# Side-chain changes in a minibinder against a winged helix-turn-helix protein

The target was a winged helix-turn-helix domain-containing protein from Actinomycetes.

Target sequence: MMWEEFDPDDGAPGYVHRRVTDHLGSVIEAQNLAPGTRLPGERALASMLGVSIGTVRRALEDLRRRGVVVTLRAKGTFVVAGLGGES

Starting binder sequence: SILGENEVEMKFVPPRKAAIIVPKKNGEKFFNLLRSKGYTAYGGQYPYEDEEEEEEEGAFFSLIVIAPDDVSEKEARKILKRVEKLAKKFVKKQ

Folding the sequences together gives this model.
């Protein structure tokens, strides 16, 4: 599963930022990204996903609240823990 | 020297984790030092390469450090703060 394998217009229910949150979490899990791995930048993610940078920021905020990622200013966003499951 | 201290950053991730950034040149050795001292630590990866990531400017190594799960959040913060101080000391002279 890749970051850009997301369709914001696929008719799925719910807020787009929540679907982005779930998608980002799924990519982290599917690629088995280790803690400390740096994500693509916010602009890159917005471009890959076909959503606004504001949507990406809200999705990243949700991931931070869940303890999945952490953001350090000027350095980026990094994996802290996977979403669980087999790995 | 003090030259490398400003390149260490830490952010606490409640209740017991921290992200720690050190210069890339120090990263593997500091990671190994932490593991040798018994810390639970994971070293970072940069799988999303582009031309900017191939340049040495701004290159860094990220670590996630996890405090023991049998201590309070306050104690976890203290442990992780000590790791930050250790990182700054280590980077000061490589």
């Amino acid at each position: 599963m890749m970051w850009e394998e997301f369709d914001p217009d696929d008719g799925a229910p719910g807020y787009v930022h929540r679907r982005v949150t779930d998608h980002l979490g799924s990519v982290i899990e599917a690629q088995n990204l280790a803690p400390g791995t740096r994500l693509p930048g916010e602009r890159a993610l917005a471009s890959m996903l076909g959503v606004s940078i504001g949507t990406v920021r809200r999705a990243l905020e949700d991931l931070r609240r869940r303890g999945v990622v952490v953001t350090l200013r000027a350095k980026g966003t990094f994996v802290v823990a996977g979403l669980g499951g087999e790995s | 020297s003090i030259l490398g201290e400003n390149e260490v950053e830490m952010k606490f991730v409640p209740p017991r984790k921290a992200a720690i950034i050190v210069p890339k040149k120090n990263g593997e050795k500091f990671f190994n030092l932490l593991r040798s001292k018994g810390y639970t630590a994971y070293g970072g990866q940069y799988p999303y390469e582009d031309e900017e990531e191939e340049e040495e400017e701004g290159a860094f190594f990220s670590l996630i450090v996890i405090a023991p799960d049998d201590v309070s959040e306050k104690e976890a913060r203290k442990i992780l703060k000590r790791v930050e101080k250790l990182a700054k000391k280590f980077v000061k002279k490589q």

All structures and outcomes described here were computed, and none was verified experimentally.

## Trial 1. Position 62

Leucine in place of Ser62, on the binder's fourth strand, was strongly favored by the calculation and replaced the starting design as the reference. Serine had hydrogen-bonded to the backbone of target Gly36 and touched target Phe78. Leucine packed against both, suggesting that this patch suited a nonpolar side chain. The binder also shifted: its Gln45 lost a backbone hydrogen bond with target Arg38, while its Tyr46 gained bonds to the backbone of target Gly36 and Arg38.

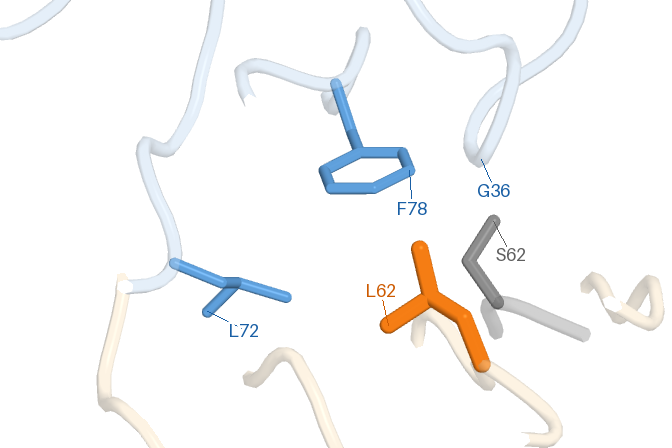
Leucine (orange) in place of Ser62 (gray), with target Gly36, Leu72 and Phe78 in blue. The close-ups each come from a single predicted structure, whose polar contacts are dashed; some don't hold up in repeat predictions, and the text doesn't count them.

## Trial 2. Positions 15 and 60

Lysine in place of Pro15, with tyrosine in place of Phe60, was predicted to be neutral, so the reference stood. Loop position 15 made no lasting target contact either way. On the fourth strand, phenylalanine had rested against target Lys75 and Phe78, whereas tyrosine kept only Lys75.

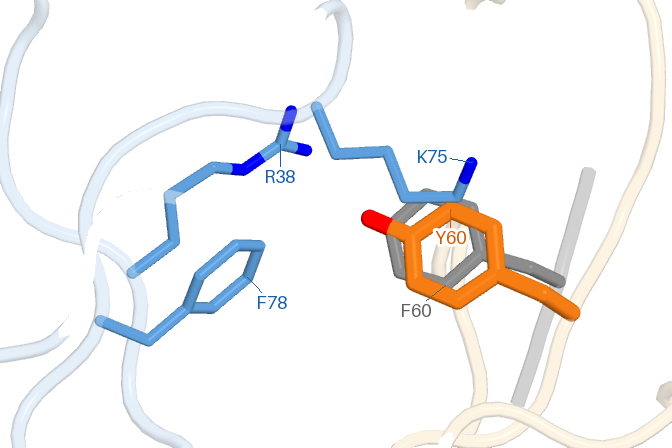
Tyrosine in place of Phe60, with target Arg38, Lys75 and Phe78.

## Trial 3. Position 62

Tryptophan in place of Leu62 was predicted to impair binding severely and was discarded. The binder could no longer be placed reliably. The indole was probably too bulky for the space leucine had filled against target Gly36 and Phe78.

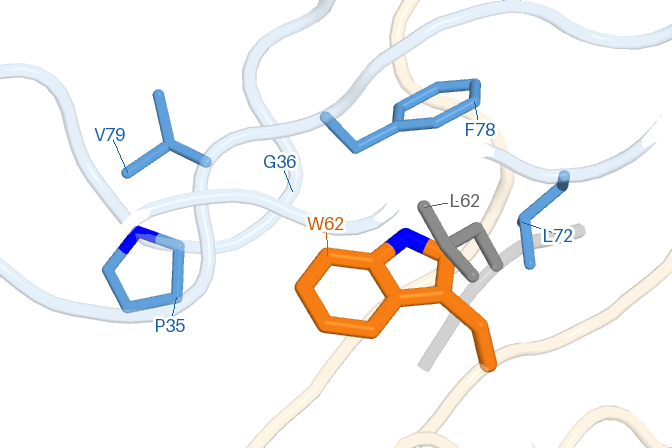
Tryptophan in place of Leu62, with target Pro35, Gly36 and Phe78.

## Trial 4. Position 5

Proline in place of Glu5 came out level in the prediction and was not kept. Neither residue steadily engaged the target from this loop.

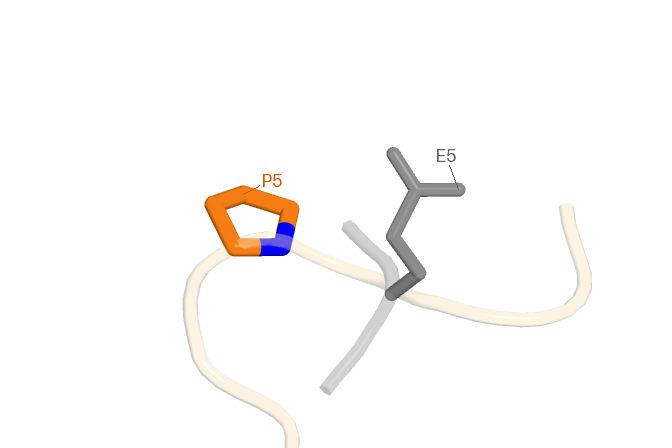
Proline in place of Glu5, with the earlier binder superimposed on the new pose and no target residue nearby.

## Trial 5. Positions 11 and 46

Arginine in place of both Lys11 and Tyr46 was strongly disfavored by the calculation and was dropped. On the binder's first strand, Arg11 retained lysine's contact with target Val70 and its hydrogen bond to the backbone of target Thr71, but lost target Leu72. On the third strand, binder Arg46 gave up tyrosine's hydrogen bonds and its packing against target Arg38 and Phe78. The pose moved, and either change could have been responsible.

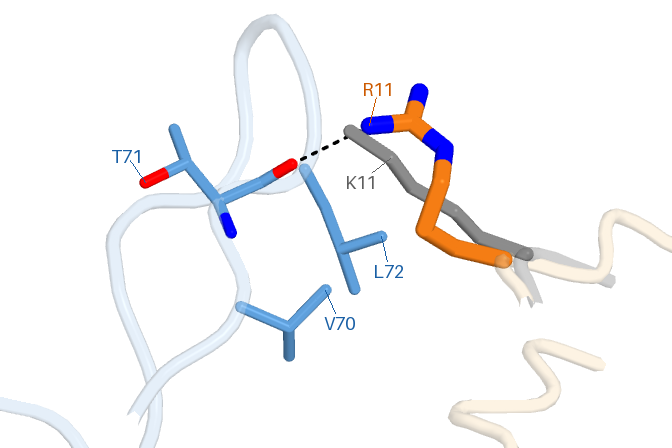
Arginine in place of Lys11, with target Val70, Thr71 and Leu72.

## Trial 6. Positions 46 and 60

Methionine in place of Tyr46, with alanine in place of Phe60, came out far behind in the prediction and was rejected. No dependable binding mode emerged. Both aromatic rings had lain against target Phe78, and removing them together plausibly left too little packing there.

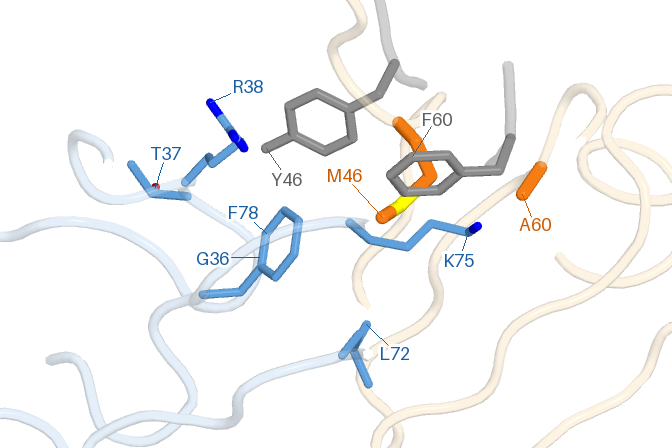
Methionine in place of Tyr46 and alanine in place of Phe60, with target Arg38, Lys75 and Phe78.

## Trial 7. Position 21

Serine in place of Ile21 was predicted to destabilize the complex, leaving the reference unchanged. From the second strand, isoleucine had touched target Leu72 and Lys75. Serine reached only Lys75, although binder Glu9 now met target Leu72. A small polar group may have been a poor partner for the hydrocarbon parts of these target side chains.

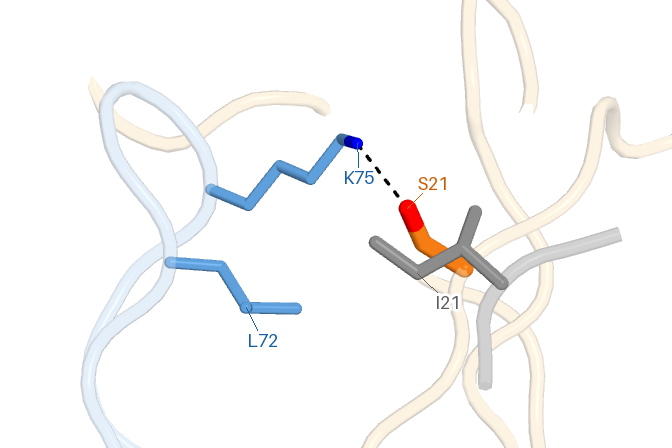
Serine in place of Ile21, with target Leu72 and Lys75.

## Trial 8. Positions 12 and 21

Leucine in place of Phe12, with valine in place of Ile21, was predicted to improve binding, and the pair entered the reference. Position 12, on the first strand, had no steady target contact before or after. Binder Glu9 gained a salt bridge to target Lys75, and binder Ile64 reached target Gly36.

Like serine, valine kept target Lys75 and lost Leu72, so that loss alone did not explain the serine result. Retaining a nonpolar side chain may have mattered, but neither change was tested separately.

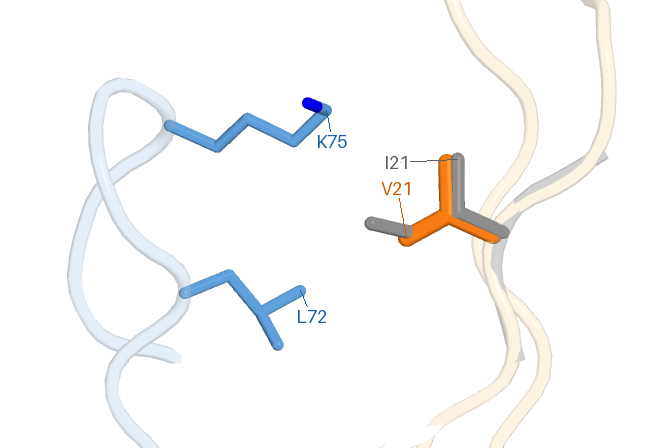
Valine in place of Ile21, with target Leu72 and Lys75.

## Trial 9. Position 60

Glutamate in place of Phe60 was predicted to be highly deleterious and was set aside. A salt bridge to target Lys75 replaced packing against target Lys75 and Phe78, the pose shifted, and binder Tyr46 lost its hydrogen bonds. Tyrosine had forfeited the Phe78 contact without evident cost, so exchanging a ring for a charge seemed the likelier cause.

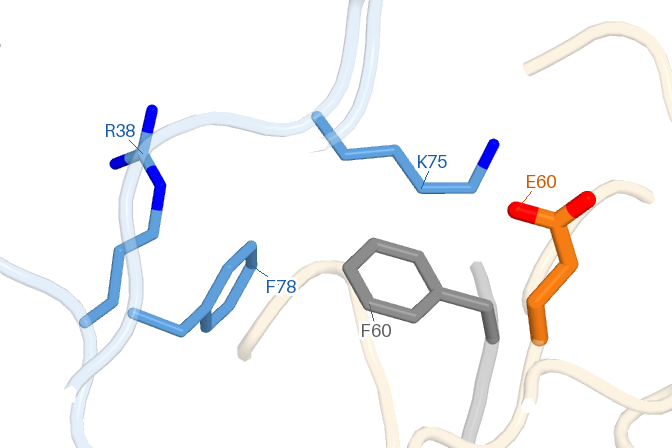
Glutamate in place of Phe60, with target Arg38, Lys75 and Phe78.

## Trial 10. Positions 11 and 46

Glutamine in place of Lys11, with histidine in place of Tyr46, came out behind in the prediction and was not adopted. Glutamine still lay against target Val70 and Leu72 but no longer bonded to Thr71. The smaller histidine ring retained only target Phe78. The salt bridge from binder Glu9 also disappeared, and the penalty could not be assigned to one change.

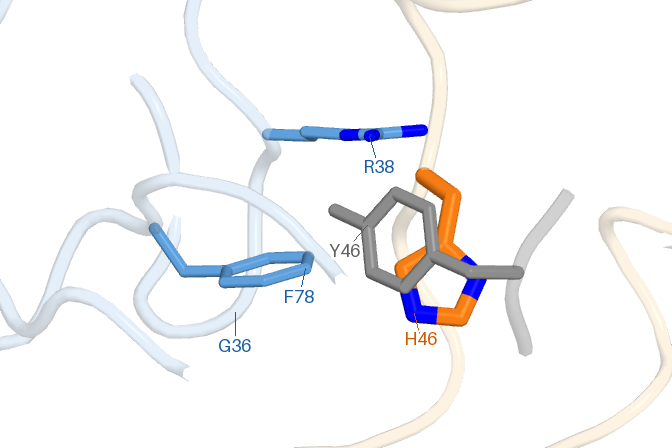
Histidine in place of Tyr46, with target Gly36, Arg38 and Phe78 and the earlier binder superimposed on the new pose.

## Trial 11. Positions 11 and 42

Arginine in place of Lys11, with phenylalanine in place of Tyr42, was predicted to destabilize the complex greatly, and the reference remained. On the third strand, phenylalanine preserved the contact with target Pro35. Arginine again lost target Leu72, while binder Leu62 and Ile64 parted from target Gly36. The broad guanidinium group may have fitted poorly, although a role for the missing hydroxyl was not excluded.

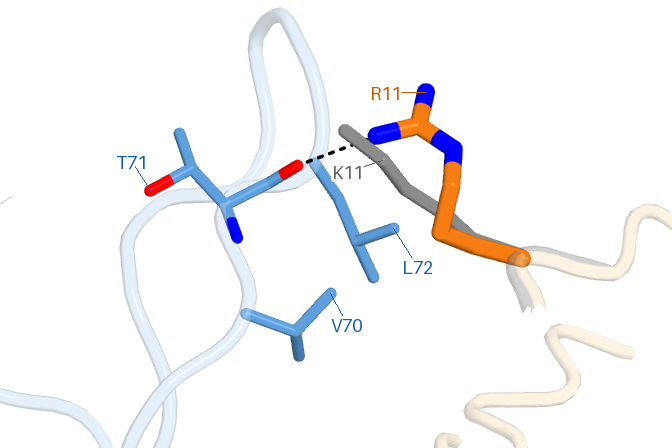
Arginine in place of Lys11, with target Val70, Thr71 and Leu72.

## Trial 12. Position 46

Phenylalanine in place of Tyr46 was neither favored nor disfavored by the calculation, so tyrosine stayed. The hydrogen bonds to the target backbone vanished with the hydroxyl, but the ring still lay against target Arg38 and Phe78. Packing therefore appeared to be this position's main contribution.

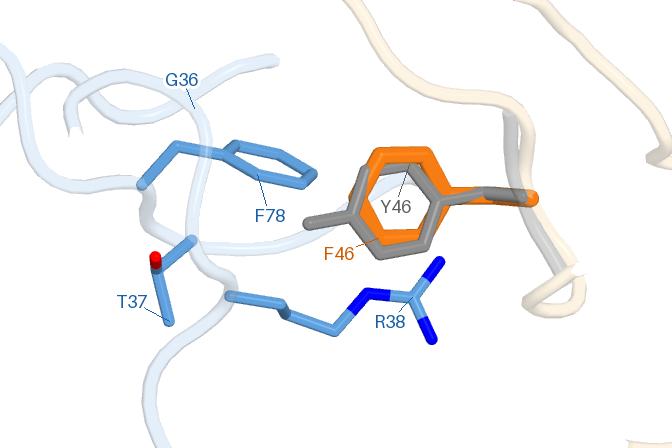
Phenylalanine in place of Tyr46, with target Gly36, Thr37, Arg38 and Phe78.

## Trial 13. Positions 3 and 9

Glutamine in place of Leu3, with leucine in place of Glu9, left predicted binding essentially unchanged and was not retained. Loop position 3 had no persistent target contact in either form. On the first strand, leucine abolished the salt bridge to target Lys75, which thus seemed dispensable.

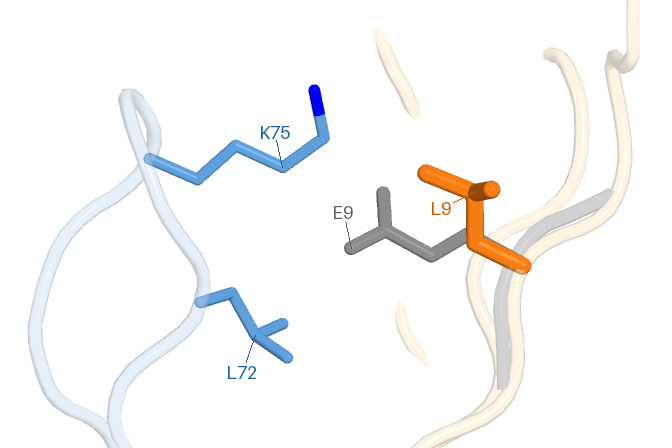
Leucine in place of Glu9, with target Leu72 and Lys75.

## Trial 14. Positions 11 and 62

With glutamine in place of Lys11 and alanine in place of Leu62, the design fell far behind in the prediction and was discarded. Glutamine again lacked the bond to target Thr71, and alanine touched target Phe78 but not Gly36. The binder shifted and recovered several starting contacts, suggesting that alanine was too small to support the pose seen with leucine, though glutamine may have shared the cost.

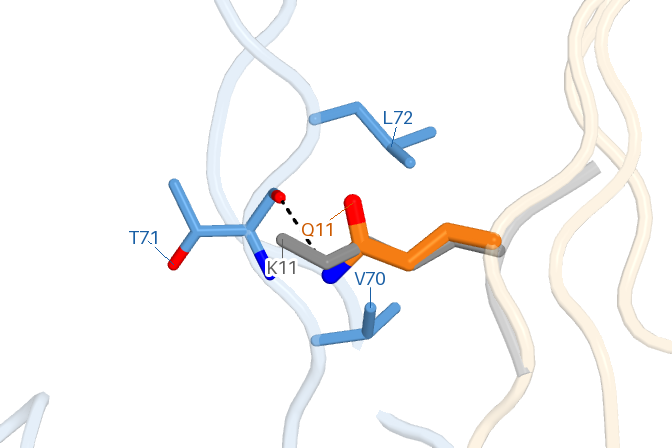
Glutamine in place of Lys11, with target Val70, Thr71 and Leu72.

## Trial 15. Position 62

Aspartate in place of Leu62 was heavily disfavored by the calculation and was rejected. The binder's placement became uncertain. Burying a carboxylate against target Gly36 and Phe78, where leucine had packed, would probably carry a large desolvation cost.

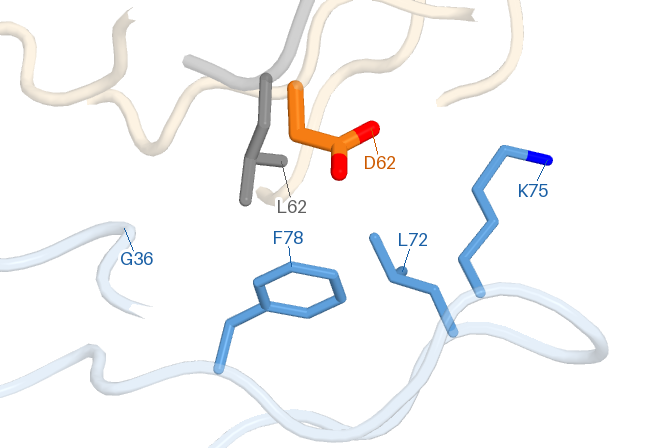
Aspartate in place of Leu62, superimposed on the earlier pose, with target Gly36, Leu72, Lys75 and Phe78.

## Trial 16. Positions 17 and 44

Alanine in place of Lys17, with asparagine in place of Gly44, was predicted to be beneficial and became the reference. On the second strand, alanine only grazed target Val80, against which lysine had packed. On the third, asparagine brushed target Pro35, Gly36 and Thr37, where glycine had made no steady contact.

These light contacts explained little, and the benefit may have been indirect. Binder Val13 reached target Gly67, binder Tyr48 met target Lys75, and the backbone of binder Pro47 hydrogen-bonded to target Arg38.

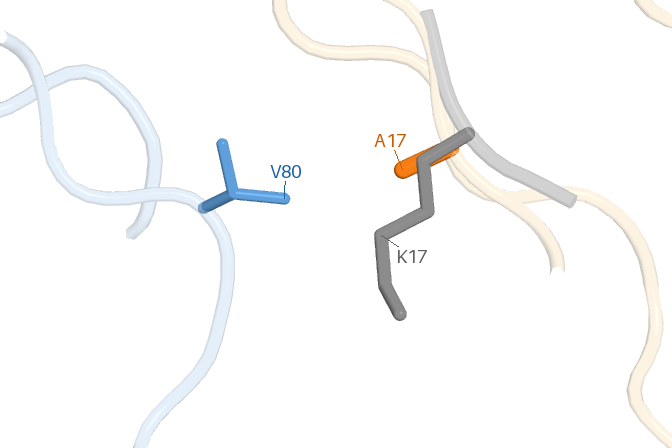
Alanine in place of Lys17, with target Val80.

## Trial 17. Positions 13 and 62

Leucine in place of Val13, with serine in place of Leu62, was predicted to impair binding sharply and was dropped. Valine had fitted against target Gly67, Val70 and Val80 from the first strand, but the variant yielded no trustworthy arrangement. Serine reversed the favorable change of the first trial, and the larger leucine may have added crowding.

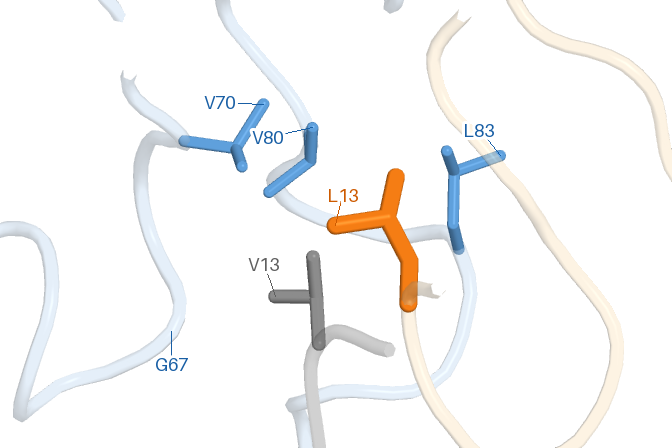
Leucine in place of Val13, with target Gly67, Val70, Val80 and Leu83.

## The resulting design and the target's preferences

The best design came from trial 16 and was far ahead of the start in the prediction. It carried Leu12, Ala17, Val21, Asn44 and Leu62, and its interface was modelled with confidence.

Final binder sequence: SILGENEVEMKLVPPRAAAIVVPKKNGEKFFNLLRSKGYTAYGNQYPYEDEEEEEEEGAFFLLIVIAPDDVSEKEARKILKRVEKLAKKFVKKQ

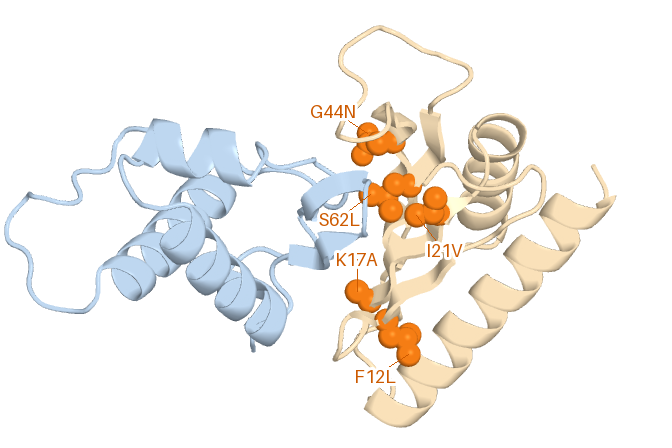
The final complex, with the target in pale blue, the binder in pale orange and side chains differing from the start as orange spheres.

The predictions favored nonpolar packing around target Gly36, Arg38, Lys75 and Phe78. On the binder, this meant leucine at position 62, tyrosine or phenylalanine at 46 and 60, and valine or isoleucine at 21. Lysine was preferred at binder position 11, spanning target Val70 to Leu72, although alternatives were tried only alongside other changes. Binder Val13, Tyr42 and Ile64 extended the packing toward target Pro35 and Val80, but their requirements were less clear.

The calculations argued against very bulky, small polar or acidic residues at binder position 62, glutamate at 60, serine at 21, and removing the rings at 46 and 60 together. Overall, they favored well-fitted hydrophobic side chains over salt bridges to target Lys75 or hydrogen bonds to target Gly36.